# Changing an antibody Fv against a tea plant proteasome subunit

The target is the 26S proteasome regulatory subunit 4 homolog from Camellia sinensis.

Target sequence: MGLNRIIEGKLRFPLPDIKTRRRIFQIHKSRMMLADDVNLEEFVMTKDEFSGADIKAICTEAGLLALRERRMKVTHSDFKKAKDKVMFKKKEGVPEGLYM

Starting Fv, with heavy chain (HC) and light chain (LC) each numbered sequentially: VH: QVQLVQSGAEVKKPGSSVKVSCKASGGTFSNYYISWVRQAPGQGLEWMGWIYLKSGIANYAQKFQGRVIITADESSNTAYMELNSLKSEDTAVYYCAKTDPGFDSDSDDDYTDALQIWGQGTMVTVSS VL: DIVLTQTPLSLPVSLGDQASISCRSSQSLLDSDGNTYLHWYLQKPGQSPKLLIYKVSNRFSGVPDRFSGSGSGTDFTLKISRVEAEDLGVYFCSQGLDDFIFTFGAGTKLELK

Modelled complex:
Amino acid sequence: MGLNRIIEGKLRFPLPDIKTRRRIFQIHKSRMMLADDVNLEEFVMTKDEFSGADIKAICTEAGLLALRERRMKVTHSDFKKAKDKVMFKKKEGVPEGLYM
Amino acid sequence: QVQLVQSGAEVKKPGSSVKVSCKASGGTFSNYYISWVRQAPGQGLEWMGWIYLKSGIANYAQKFQGRVIITADESSNTAYMELNSLKSEDTAVYYCAKTDPGFDSDSDDDYTDALQIWGQGTMVTVSS
Amino acid sequence: DIVLTQTPLSLPVSLGDQASISCRSSQSLLDSDGNTYLHWYLQKPGQSPKLLIYKVSNRFSGVPDRFSGSGSGTDFTLKISRVEAEDLGVYFCSQGLDDFIFTFGAGTKLELK
């Protein structure tokens, strides 16, 4: 079939990686002790663009934040801080505008 | 316990638009989805779309793409569904329904997309 | 689109009867995550639908144990072991396999003979 049929058949274009993000978070959360306040869906359903490596970095950093504070459970705040840190590092890849 | 309260019944003319509200009350606003489902008189249920309230990310059934706009106001815990270019076939009860997917730490099997809590419905009548 | 076919469309019963409602999907509802997103709702006369069973066999909070769900792949069944007057109404199955793109069966009306 032609290009028109392919374009007209694309029904799920707006959410191409949501299931994949959820799956990757599921894998990493199974190896963590999470506090009751954690809502990982907030990090799945976001307009930010996450790779699998970014999700791993977010989970790793969240765990490290808990360890630094001598806590056994990773909290929702740990994930938010971890996300901000990971996303900030990606933005540092555009330094020309920063030092003006 | 969350309750969903919808705006009142509306009578509309063909070619006009309707905007139905769905307010969550009786609990703490949380990270969940609101779906819109309609039911024509004597007919079954037809899903129209959903929105994730915290981010405003929405998805629509193909049938309604281009005619329906689903929005949210997180500060007031309210979702809205606007249906444009109304036809007599759009005469129906419009429901909002909530999903809390339950994506937590202790069970990978708790995740669900089921419509757990439903609003009371809003009758929209389209007649000339 | 995934089509859900419910049978029967009307199920007349006497109170105390066992009732069985079928939902058949045009394709397998088993997701790659191992879950099957097939749900059952009851709409009593003049009311909004209410969730009964989620993911094939899990009773939602407050649902009596006389309701049970079973099935896999494309064939699913809702059973009521002893029908009570409060169980009368229309039963819908639903699915959301493709990224929360939901479809519903046409409904089965459980009504008194």
């Amino acid at each position: 079939m032609g290009l028109n049929r392919i374009i007209e058949g694309k029904l799920r274009f707006p959410l191409p990686d949501i299931k994949t993000r959820r799956r990757i978070f599921q894998i990493h959360k199974s190896r963590m002790m999470l506090a009751d306040d954690v809502n990982l869906e907030e990090f799945v359903m976001t307009k930010d663009e996450f790779s699998g490596a970014d999700i791993k970095a977010i989970c790793t950093e969240a765990g490290l934040l808990a360890l630094r504070e001598r806590r056994m459970k990773v909290t929702h705040s740990d994930f938010k801080k971890a996300k901000d840190k990971v996303m900030f590092k990606k933005k540092e890849g555009v330094p020309e505008g920063l030092y003006m | 316990q969350v309750q969903l309260v919808q705006s009142g019944a509306e009578v509309k003319k063909p070619g006009s638009s309707v905007k139905v509200s769905c307010k969550a009350s009786g609990g703490t606003f949380s990270n969940y989805y609101i779906s819109w489902v309609r039911q024509a008189p004597g007919q079954g249920l037809e899903w129209m779309g959903w929105i994730y309230l915290k981010s405003g990310i929405a998805n629509y059934a193909q049938k309604f793409q281009g005619r329906v706009i689903i929005t949210a106001d997180e500060s007031s815990n309210t979702a809205y569904m606007e249906l444009n270019s109304l036809k007599s076939e759009d005469t129906a009860v419009y429901y909002c329904a909530k999903t809390d997917p339950g994506f937590d730490s202790d069970s990978d099997d708790d995740y669900t997309d089921a419509l757990q809590i439903w609003g009371q419905g809003t009758m929209v009548t389209v007649s000339s | 689109d995934i089509v859900l076919t419910q049978t029967p469309l009307s199920l007349p019963v006497s109170l105390g009867d066992q009732a069985s409602i079928s939902c058949r999907s045009s394709q397998s509802l088993l997701d790659s995550d191992g879950n099957t997103y097939l749900h059952w709702y009851l709409q009593k006369p003049g009311q909004s639908p209410k969730l009964l069973i989620y993911k094939v066999s899990n009773r939602f909070s407050g649902v009596p144990d006389r309701f049970s769900g079973s099935g896999s792949g494309t064939d699913f069944t809702l059973k009521i072991s002893r029908v009570e007057a409060e169980d009368l109404g229309v039963y819908f199955c639903s699915q959301g396999l493709d990224d929360f793109i939901f479809t519903f069966g046409a409904g089965t009306k459980l009504e008194l003979k």

None of these binders has been made or tested; all structures and binding outcomes are computed.

Trial 1. Let's talk about HC lysine 54 to leucine and HC isoleucine 57 to serine. The lysine rests against target Glu42, and the isoleucine against target Met45, Thr46 and Lys47. The pair is predicted to hurt binding badly. No reliable pose emerges, though small, polar serine plausibly gives up useful hydrophobic contact.

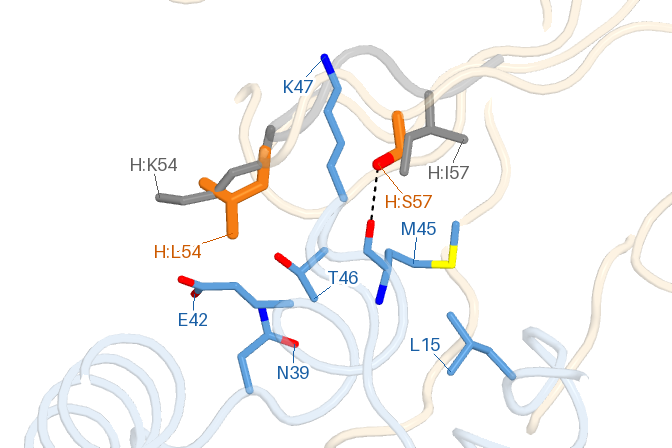
HC lysine 54 to leucine and isoleucine 57 to serine are shown near target Glu42, Met45 and Lys47, with old side chains gray, new ones orange and target residues blue. Throughout, dashed lines are the polar contacts of just the one model drawn; a bond that most other predictions lack is treated as absent in the text.

Trial 2. HC tyrosine 52 to leucine and HC isoleucine 57 to phenylalanine alter two neighbors of target Met45; the tyrosine also touches target Glu41 and Glu42. This variant is thought to be far less able to bind. Its placement is uncertain, and either the lost ring or the added bulk could be responsible.

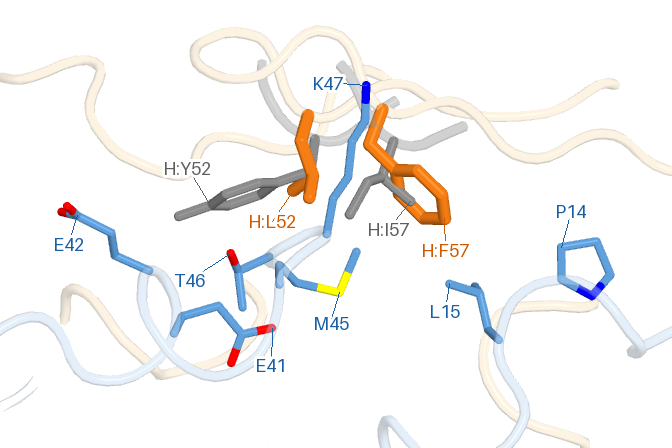
HC tyrosine 52 to leucine and isoleucine 57 to phenylalanine are laid onto the earlier pose, near target Glu41, Glu42 and Met45.

Trial 3. HC serine 55 to phenylalanine replaces a hydrogen-bond partner of the target Met45 backbone, while LC serine 32 to aspartate alters a residue grazing target Arg23. If both changes are made, binding is predicted to be comparable. The pose shifts, and the ring lies against target Glu42, Met45 and Thr46, perhaps offsetting the lost bond. The starting design stays.

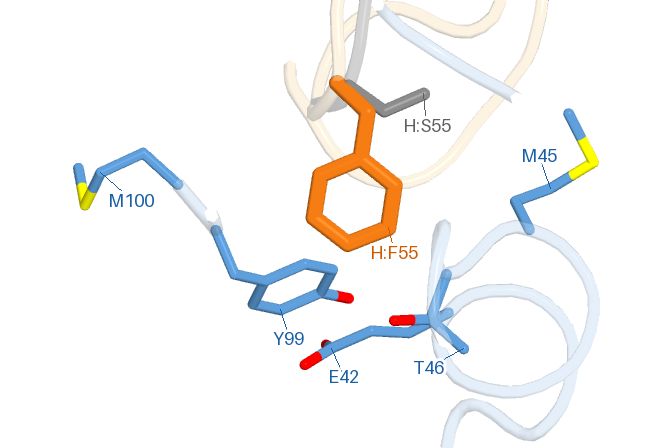
HC serine 55 to phenylalanine appears near target Glu42, Met45 and Thr46, with the old binder laid onto the new pose.

Trial 4. HC aspartate 108 to tyrosine comes with HC tyrosine 111 to aspartate. HC Asp108 brushes target Gln26 and Lys29, and HC Tyr111 hydrogen-bonds to target Arg22. After these changes, expected affinity is about level with the best design so far. In a shifted pose, position 111 loses contact, but HC Tyr108 bonds to the target Asp36 backbone and HC Tyr33 takes over at Arg22, which may compensate. Neither change is kept.

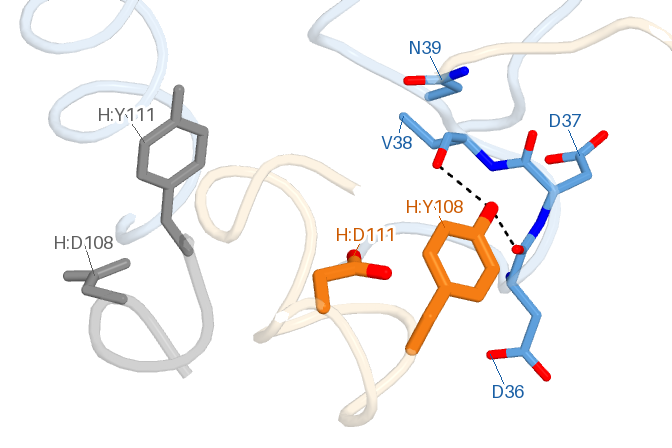
HC aspartate 108 to tyrosine and tyrosine 111 to aspartate appear with target Asp36 through Asn39, the old binder laid onto the new pose.

Trial 5. HC tyrosine 33 to methionine and HC serine 55 to valine remove hydroxyls that bond to target Glu41 and the target Met45 backbone, respectively. With both, predicted binding ranks far below the best design so far. There is no trustworthy pose. Since trial 3 tolerates losing the serine, the tyrosine is the likelier cause.

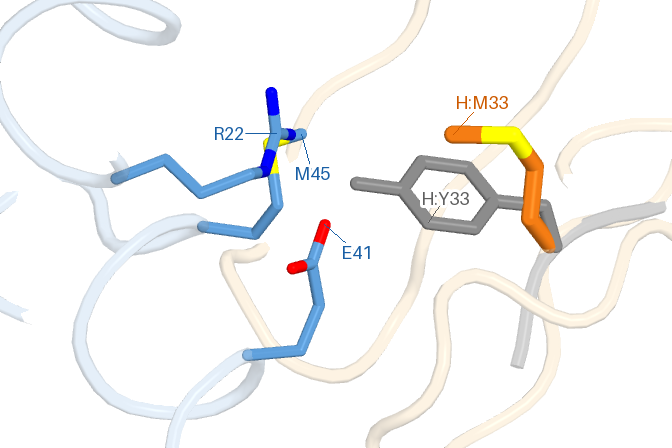
HC tyrosine 33 to methionine is laid onto the earlier pose, beside target Arg22, Glu41 and Met45.

Trial 6. The changes are HC tyrosine 52 to asparagine, HC tyrosine 111 to leucine, LC aspartate 31 to leucine and LC aspartate 98 to leucine. The tyrosines touch the target's Met45 patch and Arg22, respectively; LC Asp31 forms a salt bridge with target Lys19, and LC Asp98 has no steady partner. In silico, affinity declines. The binder sits differently, with LC Leu31 against target Asp17 and Lys19 and both new HC residues scarcely engaged. Losing two rings and a charge pair probably contributes.

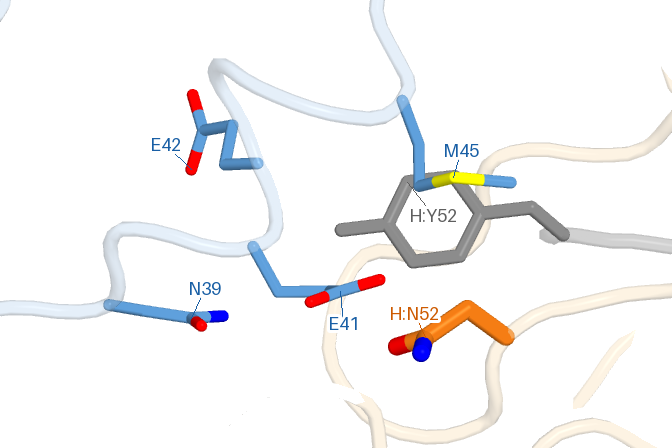
HC tyrosine 52 to asparagine is shown with target Glu41, Glu42 and Met45.

Trial 7. Let's talk about HC tyrosine 33 to arginine and HC serine 107 to threonine. The tyrosine contacts target Glu41 and Met45, while the serine skims target Lys29. Together they hurt predicted binding. The pose is unresolved, but a charge complementary to Glu41 may be a poor substitute for the ring's fit.

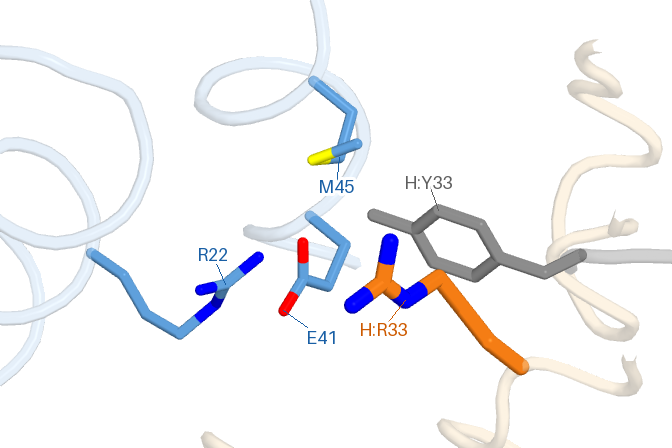
HC tyrosine 33 to arginine is shown with target Arg22, Glu41 and Met45.

Trial 8. HC asparagine 31 to serine alters a contact with target Asn39, and HC phenylalanine 103 to tyrosine alters a ring nestled among target Arg22, Phe25, Gln26, Leu40 and Glu41. The variant is expected to bind about as well. The serine hydrogen-bonds to target Asn39 and Glu42, and the tyrosine to Glu41, but the shifted pose separates HC Tyr111 from Arg22. Gains and losses seem to cancel, and the starting design stays.

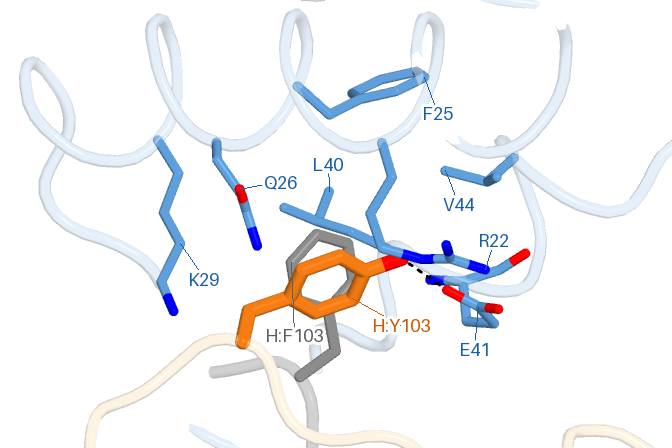
HC phenylalanine 103 to tyrosine is shown among target Arg22, Phe25, Leu40 and Glu41.

Trial 9. HC tyrosine 33 to alanine removes the ring beside target Glu41 and Met45, and LC aspartate 33 to asparagine neutralizes a residue just reaching target Arg23. If both are made, modelled binding is much poorer. No dependable pose results; the tyrosine, with its more substantial contacts, is probably the greater loss.

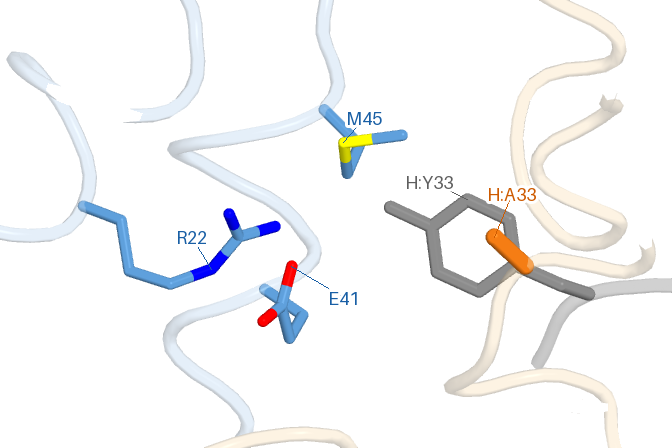
HC tyrosine 33 to alanine is shown with target Arg22, Glu41 and Met45.

Trial 10. HC isoleucine 57 to leucine reshapes the contact with target Met45 through Lys47, and HC aspartate 104 to leucine replaces a residue grazing target Lys29. Afterward, predicted affinity is roughly unchanged. In a shifted pose, HC Leu57 keeps those partners and adds target Leu11 and Phe13, while HC Leu104 touches only lightly. A similar aliphatic side chain seems acceptable at 57, though neither change is kept.

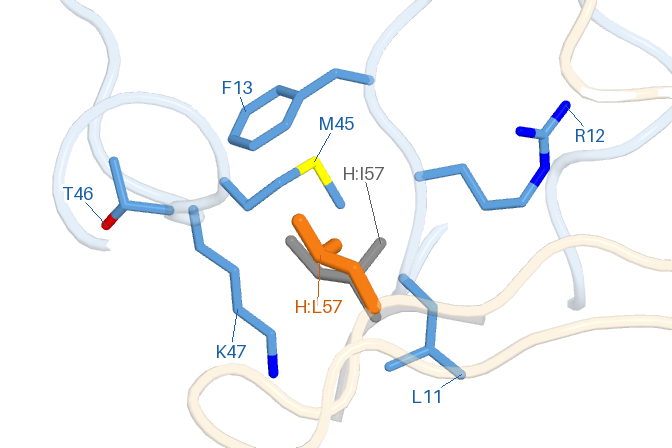
HC isoleucine 57 to leucine appears near target Leu11, Phe13 and Met45, with the old binder laid onto the new pose.

Trial 11. HC tyrosine 33 to tryptophan and HC phenylalanine 103 to arginine replace rings lying against target Met45 and Phe25, respectively, and both touching target Glu41. With these changes, the design is predicted to rank far lower as a binder. It cannot be placed confidently. Tryptophan may be too large, and arginine may be repelled by target Arg22 and Lys29.

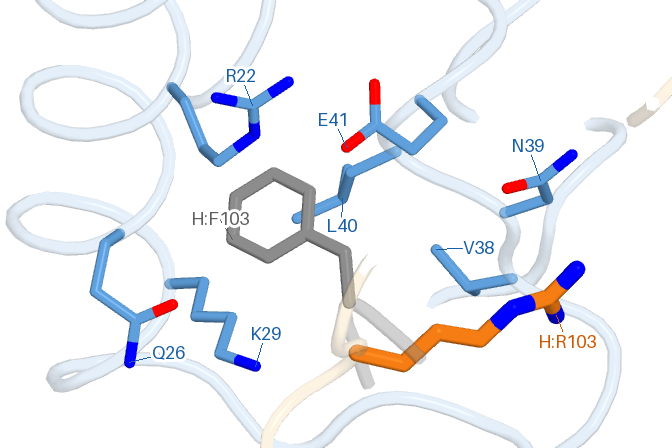
HC phenylalanine 103 to arginine is shown among target Arg22, Gln26, Lys29 and Leu40.

Trial 12. HC glycine 56 to serine and HC aspartate 106 to glutamine alter residues with no steady target contact. In silico, affinity improves, and both changes carry forward. HC Ser56 remains unengaged, but HC Gln106 hydrogen-bonds to target Asp36. Nearby, HC Phe103 gains a backbone bond with target Leu40, and HC Ser105 bonds to the target backbone at Ala35 and Val38. Removing a negative charge near Asp36 may let this loop, CDR-H3, settle closer.

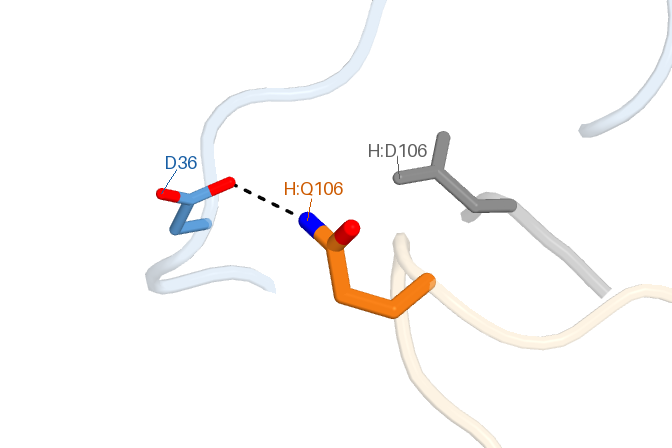
HC aspartate 106 to glutamine is shown with target Asp36.

Trial 13. Let's talk about HC asparagine 31 to methionine, HC tyrosine 52 to phenylalanine, HC aspartate 104 to glycine and LC aspartate 99 to valine. In order, the old residues touch target Asn39, the Met45 patch, Lys29 and, faintly, Leu15. The set helps predicted binding and is kept. HC Met31 adds target Glu42, HC Phe52 preserves the ring contacts, HC Gly104 retains a backbone bond to Lys29, and LC Val99 touches only lightly. The pose shifts and the bond to target Asp36 disappears, so the contacts offer no simple explanation.

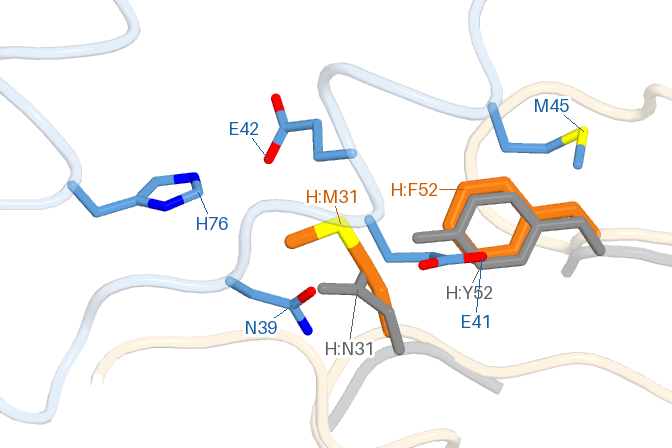
HC tyrosine 52 to phenylalanine and asparagine 31 to methionine are shown with target Asn39, Glu42 and Met45.

Trial 14. Four HC changes come together: methionine 31 to asparagine, serine 56 to glutamate, isoleucine 57 to serine and phenylalanine 103 to serine. The old serine is free, while the methionine touches target Asn39 and Glu42, the isoleucine target Met45 through Lys47, and the phenylalanine the target surface around Phe25 and Leu40. The variant is predicted to be far less able to bind than the best design so far. No convincing pose remains, plausibly because two hydrophobic anchors shrink at once.

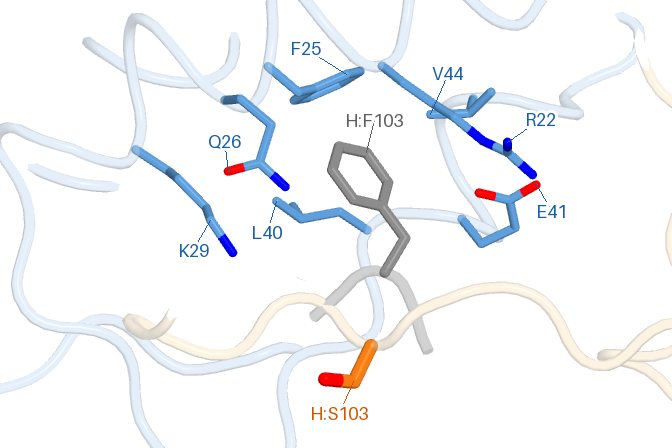
HC phenylalanine 103 to serine is shown among target Phe25, Leu40 and Val44.

Trial 15. HC phenylalanine 52 to isoleucine removes the ring against target Glu41, Glu42 and Met45, and HC asparagine 59 to glutamate alters a contact with target Leu15. If both are made, binding is expected to be much poorer. Without a reliable pose, the missing ring and a charge beside leucine are both suspects.

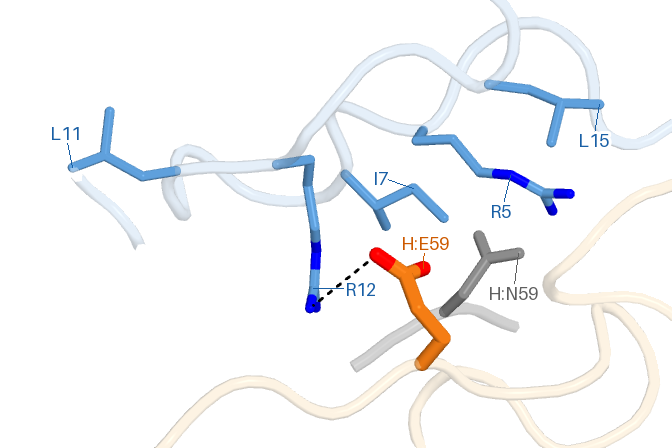
HC asparagine 59 to glutamate is shown with target Leu11, Arg12 and Leu15.

Trial 16. HC isoleucine 57 to lysine comes with HC serine 105 to glycine. The isoleucine covers target Met45 through Lys47; the serine touches target Leu34 and bonds to the target Ala35 backbone. After these changes, the binder shows a large loss in computed affinity. The lysine keeps only Met45 and sits near target Arg21, suggesting lost packing and charge repulsion. The glycine bonds to target Lys29 as the loop's hydrogen bonds rearrange, which may also matter.

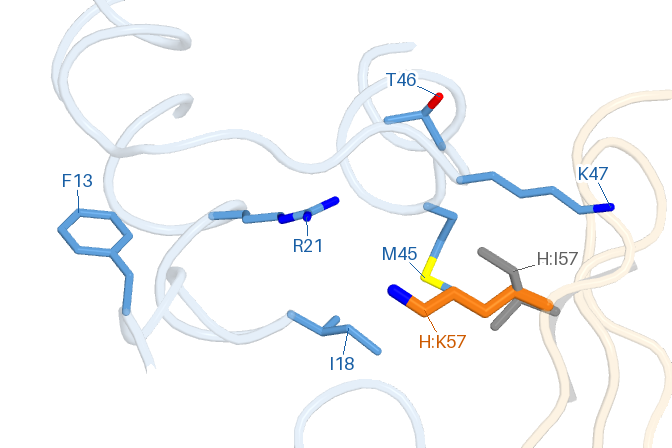
HC isoleucine 57 to lysine is shown with target Arg21, Met45 and Lys47.

Trial 17. HC phenylalanine 29 to serine and HC aspartate 113 to proline replace residues lacking any steady target partner. With both, predicted binding ranks above the best design so far, and they are kept. Neither new residue engages the target. Elsewhere, HC Lys54 regains target Glu42, LC Val99 reaches target Ile18, and HC Ser105 trades target Leu34 and Ala35 for Lys29. The contacts do not clearly explain the gain, which may come from altered loop shape.

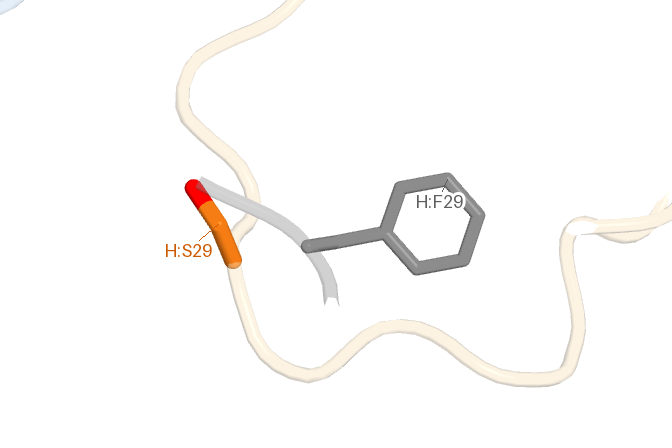
HC phenylalanine 29 to serine appears with the old binder laid onto the new pose and no target residue close enough to draw.

The best design overall combines the changes from trials 12, 13 and 17. It is predicted to bind far better than the start, with moderate confidence in its modelled interface.

Final sequence: VH: QVQLVQSGAEVKKPGSSVKVSCKASGGTSSMYYISWVRQAPGQGLEWMGWIFLKSSIANYAQKFQGRVIITADESSNTAYMELNSLKSEDTAVYYCAKTDPGFGSQSDDDYTPALQIWGQGTMVTVSS VL: DIVLTQTPLSLPVSLGDQASISCRSSQSLLDSDGNTYLHWYLQKPGQSPKLLIYKVSNRFSGVPDRFSGSGSGTDFTLKISRVEAEDLGVYFCSQGLDVFIFTFGAGTKLELK

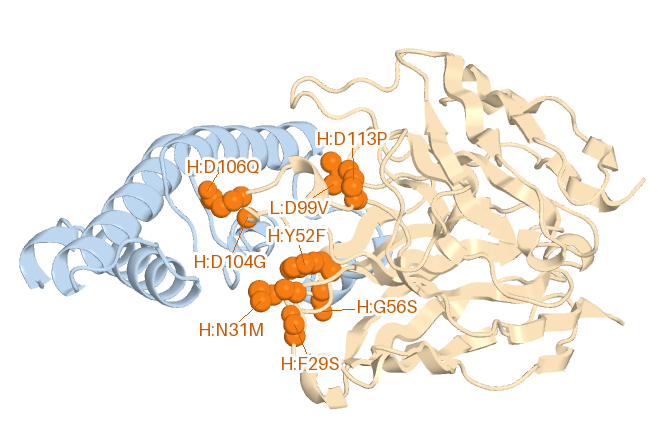
The final complex shows the target in pale blue, the binder in pale orange and the changed side chains as orange spheres.

The predictions favor a binder that surrounds target Glu41, Glu42 and Met45 with tyrosine at HC 33, an aromatic ring at HC 52 and isoleucine or leucine at HC 57, alongside the unvaried HC Trp50. They also favor phenylalanine or tyrosine at HC 103, against target Arg22, Gln26 and Leu40. In the final model, LC Asp31 and Asp98 supply negative partners for target Lys19.

Each improvement replaces at least one aspartate with a neutral residue, among HC 104, 106 and 113 and LC 99. The predictions disfavor replacing HC Tyr33, removing the rings at HC 52 or 103, and putting serine, lysine or possibly phenylalanine at HC 57. Because every trial combines changes, these preferences are inferred from recurring patterns, and none is established for a single change alone.